Side-chain changes in a minibinder against a bacterial DUF4242 protein

The target is a bacterial DUF4242 domain-containing protein: MPHFIAIHKFHNDAARKTYCSDNGEPISQKEWAEFANTTKENVKCRQEFVGDDIAFCHWEADSKEAVLGWIEELGVNEFISTELHEQWRFSSFYKQSDELRAYKEFD

The starting binder has 76 residues: GNPYVELLSKKFGLKEKLADDLLKIHREIFGDNPVQEYQAAYALLKEFKAQGYDMGDMEKIKELFRKFVEEKKAAQ

Computed backbone of the complex, before any changes:
Amino acid sequence: MPHFIAIHKFHNDAARKTYCSDNGEPISQKEWAEFANTTKENVKCRQEFVGDDIAFCHWEADSKEAVLGWIEELGVNEFISTELHEQWRFSSFYKQSDELRAYKEFD
Amino acid sequence: GNPYVELLSKKFGLKEKLADDLLKIHREIFGDNPVQEYQAAYALLKEFKAQGYDMGDMEKIKELFRKFVEEKKAAQ
Repeated sequence: MPHFIAIHKFHNDAARKTYCSDNGEPISQKEWAEFANTTKENVKCRQEFVGDDIAFCHWEADSKEAVLGWIEELGVNEFISTELHEQWRFSSFYKQSDELRAYKEFD
Repeated sequence: GNPYVELLSKKFGLKEKLADDLLKIHREIFGDNPVQEYQAAYALLKEFKAQGYDMGDMEKIKELFRKFVEEKKAAQ
């Protein structure tokens, strides 16, 4: 499946505080990944990064539309915007895969 | 359907109606925040199951869930 980077910005400070604050019992990253990886076959969130200025995620999915549709279903658009960019190279030094590092042909 | 309801139902072996009711209870107390509603429901259901509560006893599970969420709100 193609790779995507989703860049998120918070709509305002109230949205940031709501999205980033814990008002319940936190769950582990493994438990959260259970949701992120098992709900849809054609859309997988692989990594999540949240900072003060931006948040971004690495997705594997069939299309941009699949990612954006899933983000809409998750109900987070009232807090964040999403700018989605397809990536043709993914190299994870944590996975240390035997897959060859990807290259692109140019005219 | 609601992906949070579906996963909670499958994970903890409960009816989707109960999962949906728990998310609504959290929303009623803390406001609309789907991810935090799900996280609270997951964590508390995990604890209730570990303590041996019957996941099919909908009224008891709702009662316990409301109590814990209200206590958490009051402690803030």

The site combines a hydrophobic patch, formed by target Trp32, Phe35, Trp70 and Leu74, with a loop carrying target Asn23, Glu25 and Ile27. Target Glu31, Glu34 and Glu78 add negative charge. The binder meets this surface mainly through helices 1 and 3.

All structures and binding outcomes here are computed, not measured. Each candidate is made from, and compared with, the working design, meaning the best so far. Changes are always in the binder.

Candidate 1 combines p.Tyr4Ile and p.Lys46Asn. Tyr4, in helix 1, lies against target Phe35 and Leu74 and hydrogen-bonds to the latter's backbone. Lys46, in helix 3, forms a salt bridge with target Glu31. Predicted affinity falls sharply. No reliable complex emerges, and losing either the ring or the charge could be responsible.

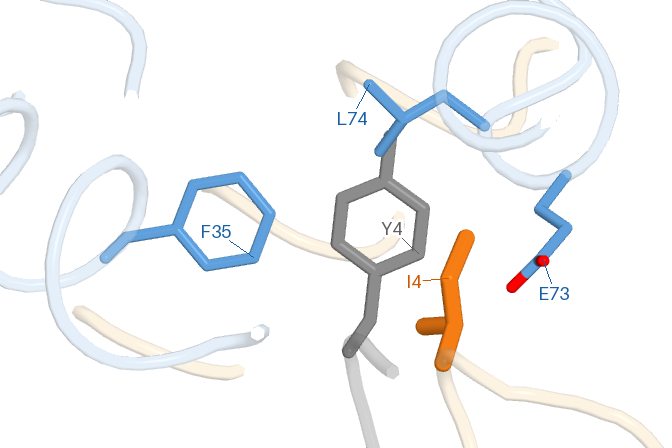
The p.Tyr4Ile change beside target Phe35, Glu73 and Leu74, with the old side chain gray, the new one orange and target residues blue. In every panel, a dashed line is a polar contact in that particular model; some don't hold up in repeat predictions, and the text doesn't count them.

Candidate 2 carries p.Val35Ala and p.Lys46Ala, at helix 3 positions that contact target Trp32 and Glu31, respectively. By the model, it is far less likely to bind. Its placement is uncertain, but alanine is probably too short to preserve these contacts.

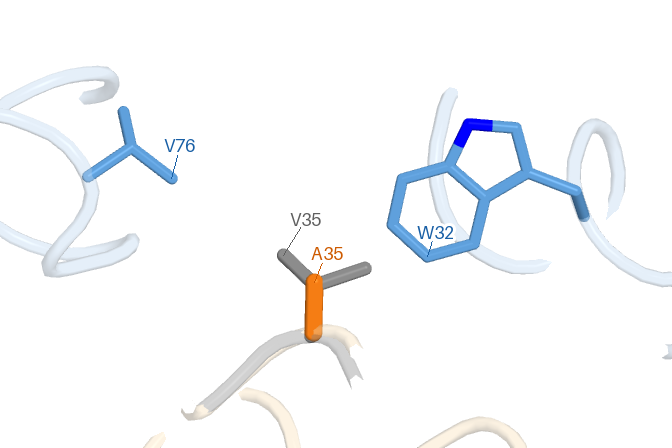
The p.Val35Ala change, laid onto the earlier design's pose, near target Trp32 and Val76.

Candidate 3 pairs p.Tyr42His with p.Lys72Phe. Tyr42, in helix 3, rests on target Ile27 and Glu31 and hydrogen-bonds to target Glu34, while Lys72, in helix 4, grazes the target loop. Predicted affinity is much lower, with no dependable binding geometry. Histidine may cover the site less well than tyrosine.

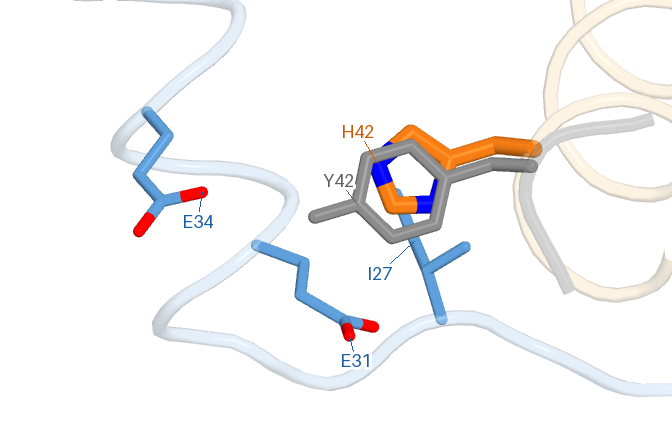
The p.Tyr42His change with target Ile27, Glu31 and Glu34.

Candidate 4 introduces p.Ala40Thr and p.Ala43Leu in helix 3, where Ala40 scarcely reaches target Glu25 and Ala43 sits against it. Predicted affinity is essentially unchanged, so neither is kept. Thr40 hydrogen-bonds to target Asn23, and Leu43 spans target Glu25, Pro26 and Ile27. Binder Leu44 loses contact with target Glu25, perhaps offsetting these gains.

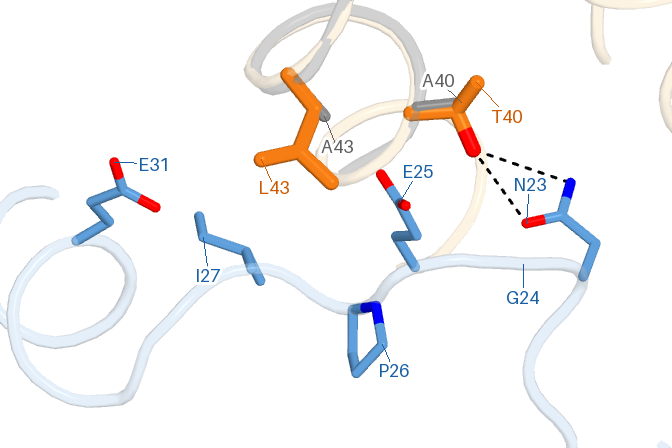
The p.Ala43Leu and p.Ala40Thr changes along target Asn23 to Ile27.

In candidate 5, the changes are p.Tyr38Asn and p.Gln76Asp. Tyr38, in helix 3, meets target Trp32 and Phe35, whereas the terminal Gln76 only brushes target Asn23. The predicted effect is strongly negative, and the model cannot place the binder securely. Small, polar asparagine seems a poor partner for these aromatic rings.

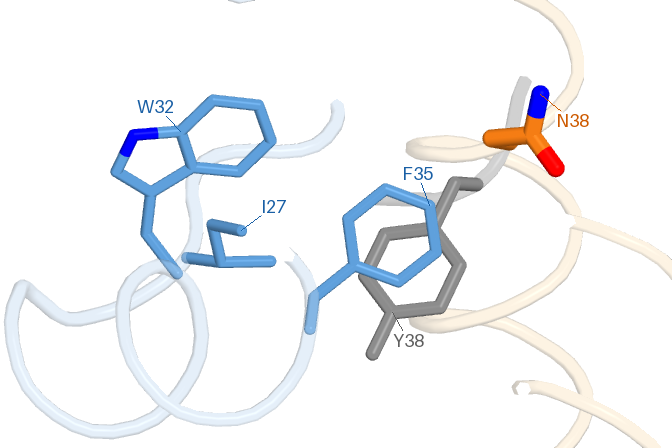
The p.Tyr38Asn change beside target Ile27, Trp32 and Phe35.

Candidate 6 joins p.Asp32Leu, at a loop position near the like charge of target Glu78, with p.Tyr42Ala, at the ring contacting target Ile27, Glu31 and Glu34. It is predicted to bind far more weakly. No clear pose results, but losing the ring plausibly outweighs any relief of repulsion.

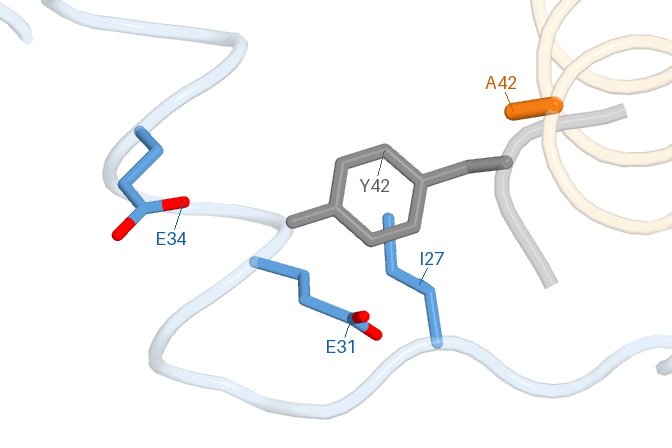
The p.Tyr42Ala change with target Ile27, Glu31 and Glu34.

Candidate 7 has p.Lys11Glu and p.Ala40Leu. Lys11, in helix 1, forms a salt bridge with target Glu34, and Ala40 lies just within reach of target Glu25. Predicted affinity falls. The new contacts are uncertain; Glu11 may repel target Glu34, or leucine may crowd the target loop.

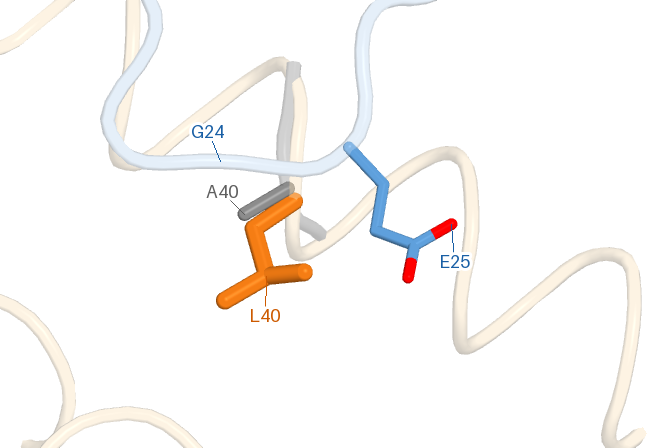
The p.Ala40Leu change near target Gly24 and Glu25.

Candidate 8 combines p.Lys46Gln, at the salt bridge to target Glu31, with p.Lys72Glu, at the fringe of target Asn23 to Glu25. Predicted affinity is far lower, and the pose is unresolved. Both changes make the binder more negative, which probably suits this acidic site poorly.

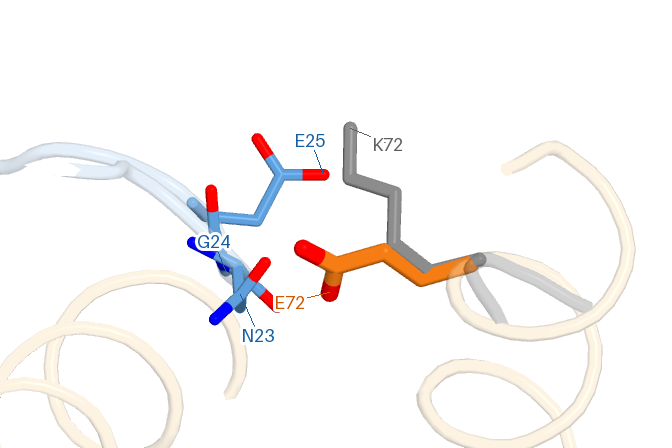
The p.Lys72Glu change, laid onto the earlier design's pose, near target Asn23, Gly24 and Glu25.

Candidate 9 alters helix 3 through p.Pro34Ala and p.Gln39Phe. Pro34 touches target Gly75, and Gln39 touches target Ile27. Binding is much less likely, by the model, which finds no convincing arrangement. Proline may help shape the start of the helix, or phenylalanine may be too bulky here.

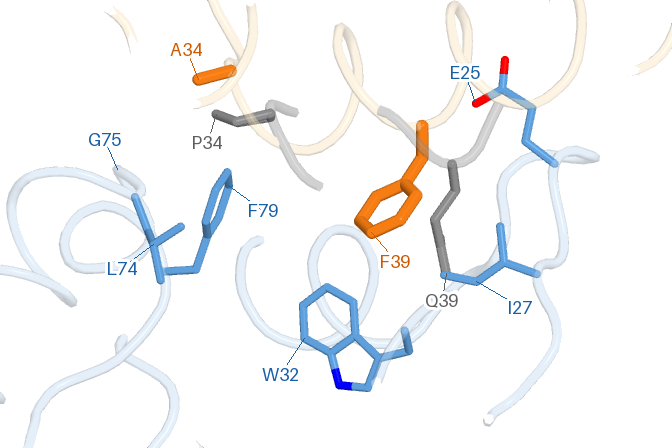
The p.Gln39Phe and p.Pro34Ala changes with target Ile27, Trp32 and Gly75.

Candidate 10, still built on the starting binder, carries p.Leu7Tyr and p.Ala43Val. Leu7, in helix 1, contacts target Phe35, and Ala43 contacts target Glu25. Predicted affinity rises sharply, and this becomes the working design. Tyr7 stays against target Phe35, while Val43 reaches target Ile27 as well as Glu25. Binder Pro3 trades target Phe35 for Glu73, and binder Tyr42 loses its hydrogen bond to target Glu34. Ring-to-ring packing and fuller coverage of the loop are both plausible causes.

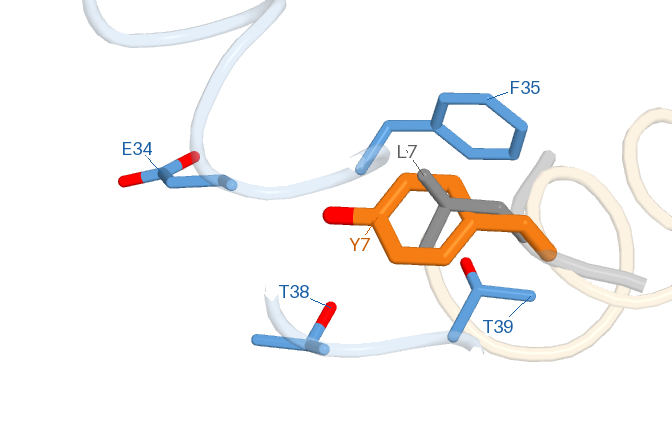
The p.Leu7Tyr change among target Glu34, Phe35, Thr38 and Thr39.

Candidate 11 introduces p.Tyr4Phe, p.Gln39Phe and p.Tyr42Phe. Besides packing, Tyr4 and Gln39 hydrogen-bond to the backbone of target Leu74 and Ile27, respectively; Tyr42 rests on target Ile27 and Glu31. The predicted effect is strongly negative. All three rings retain the packing, and Phe39 adds target Trp32, but both hydrogen bonds vanish. Binder Asn33 also loses its bond to target Thr18, and binder Val35 shifts from target Trp32 to Leu74. Extra hydrophobic contact apparently cannot replace these polar anchors.

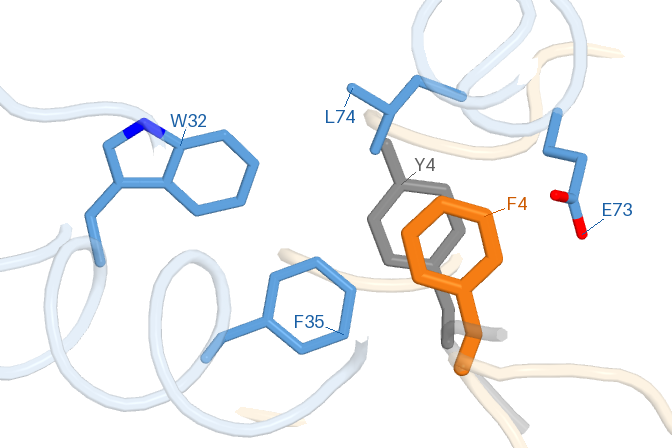
The p.Tyr4Phe change with target Trp32, Phe35, Glu73 and Leu74.

Candidate 12 pairs p.Tyr4Ile with p.Tyr38Arg, replacing rings that together cover target Trp32, Phe35 and Leu74. Predicted affinity falls steeply. The complex is poorly defined, possibly because aromatic packing is lost and a charge is brought to a hydrophobic patch.

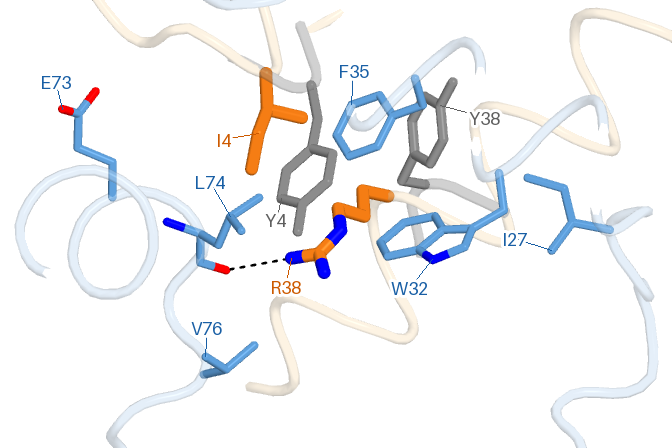
The p.Tyr38Arg and p.Tyr4Ile changes beside target Trp32, Phe35 and Leu74.

Candidate 13 has p.Pro3Phe and p.Phe30Thr. Pro3, in helix 1, contacts target Trp70 and Glu73; Phe30, in helix 2, contacts target Asn23. This variant is predicted to bind more weakly. Phe3 additionally reaches target Thr39 and Lys40, but Thr30 hardly meets target Asn23. That loss, or the loss of proline's rigidity, may outweigh the added packing.

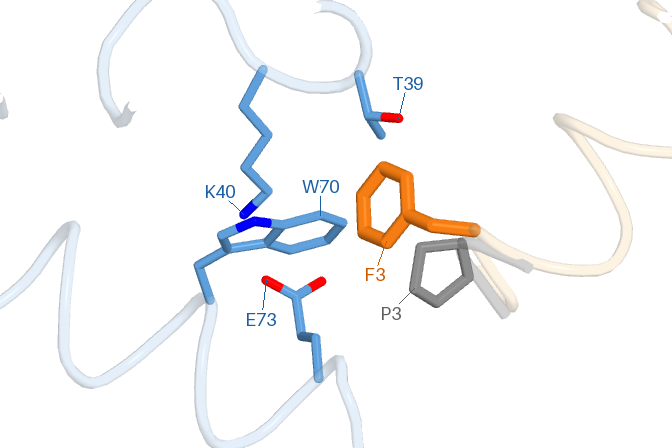
The p.Pro3Phe change among target Thr39, Lys40, Trp70 and Glu73.

Candidate 14 combines p.Asp32Tyr, near target Glu78, with p.Tyr38Phe, against target Trp32 and Phe35. Predicted affinity is higher, and both changes enter the working design. Tyr32 lies against target Glu78 and Phe79 and hydrogen-bonds to the backbone of target Gly75, while Phe38 keeps both aromatic partners. Exchanging repulsion for packing is a likely reason, although neither change is tested alone.

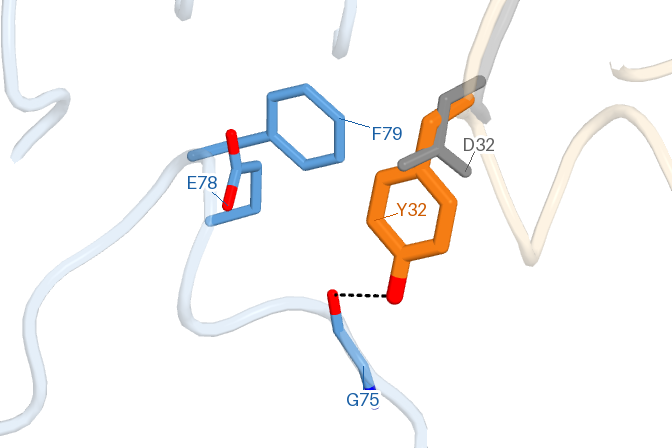
The p.Asp32Tyr change with target Gly75, Glu78 and Phe79.

Candidate 15 carries p.Ala40Thr, p.Val43Ala and p.Phe68Arg. Ala40 grazes target Glu25, Val43 contacts target Glu25 and Ile27, and Phe68, in helix 4, has no consistent target partner. The predicted effect is positive, and all three are carried forward. Thr40 packs against target Glu25 and hydrogen-bonds to its backbone, Ala43 gives up target Ile27, and Arg68 just reaches target Glu25. Binder Lys72 gains target Asp22 and Asn23, although binder Gln39 loses its backbone bond. A better loop fit or the added positive charge may explain the gain.

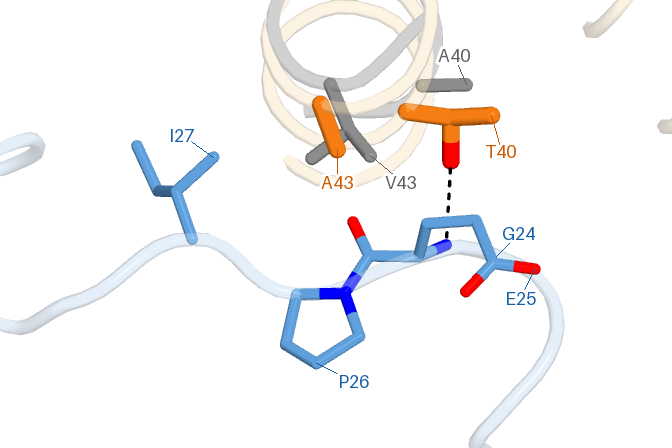
The p.Val43Ala and p.Ala40Thr changes along target Gly24 to Ile27.

Candidate 16 introduces p.Gln36Ala, p.Gln39Glu and p.Ala43Ser in helix 3. The original residues touch target Asn23, Ile27 and Glu25, respectively, and Gln36 hydrogen-bonds to the backbone of target Ser21. Predicted affinity stays about level, so the working design stands. The bond to target Ser21 disappears, while Glu39 bonds to the backbone of target Ile27, and Ser43 to that of target Glu25 and Pro26. Binder Arg68 forms a salt bridge with target Glu25, but binder Lys72 leaves target Asp22. Gains and losses may cancel.

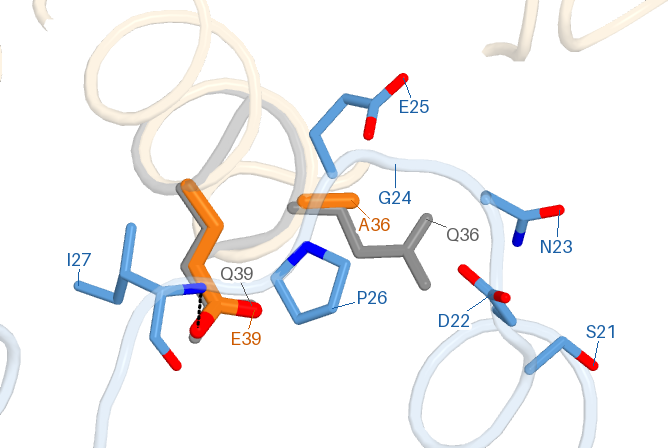
The p.Gln36Ala and p.Gln39Glu changes along target Ser21 to Ile27.

The best design overall is candidate 15, with far higher predicted affinity than the start. It retains p.Leu7Tyr, p.Asp32Tyr, p.Tyr38Phe, p.Ala40Thr and p.Phe68Arg: GNPYVEYLSKKFGLKEKLADDLLKIHREIFGYNPVQEFQTAYALLKEFKAQGYDMGDMEKIKELFRKRVEEKKAAQ

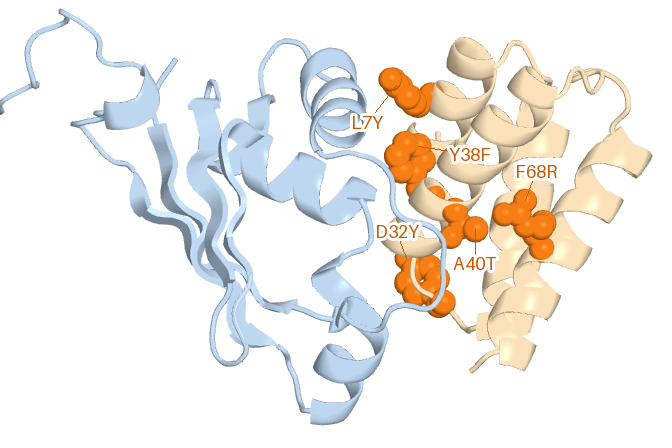
The final complex, with the target pale blue, the binder pale orange and side chains that differ from the start as orange spheres.

Because changes come in groups, preferences at single positions remain inferences. The predictions favor aromatic rings at binder positions 4, 7 and 38, over target Trp32, Phe35 and Leu74, and at position 42, over target Ile27 and Glu31. Phenylalanine suffices at 38, whereas Tyr4 and Tyr7 also make hydrogen bonds in the final complex, to the backbone of target Leu74 and to target Glu34, respectively. Beside target Glu78 and Phe79, tyrosine is favored over aspartate at binder position 32.

Around this core, the predictions favor binder Lys11, Lys46 and Lys72 opposite target Glu34, Glu31 and Asp22, and polar side chains at binder positions 39 and 40 along the target loop. Binder position 43 appears tolerant. They disfavor shrinking the interface rings, neutralizing or reversing those lysines, and placing phenylalanine at binder position 39.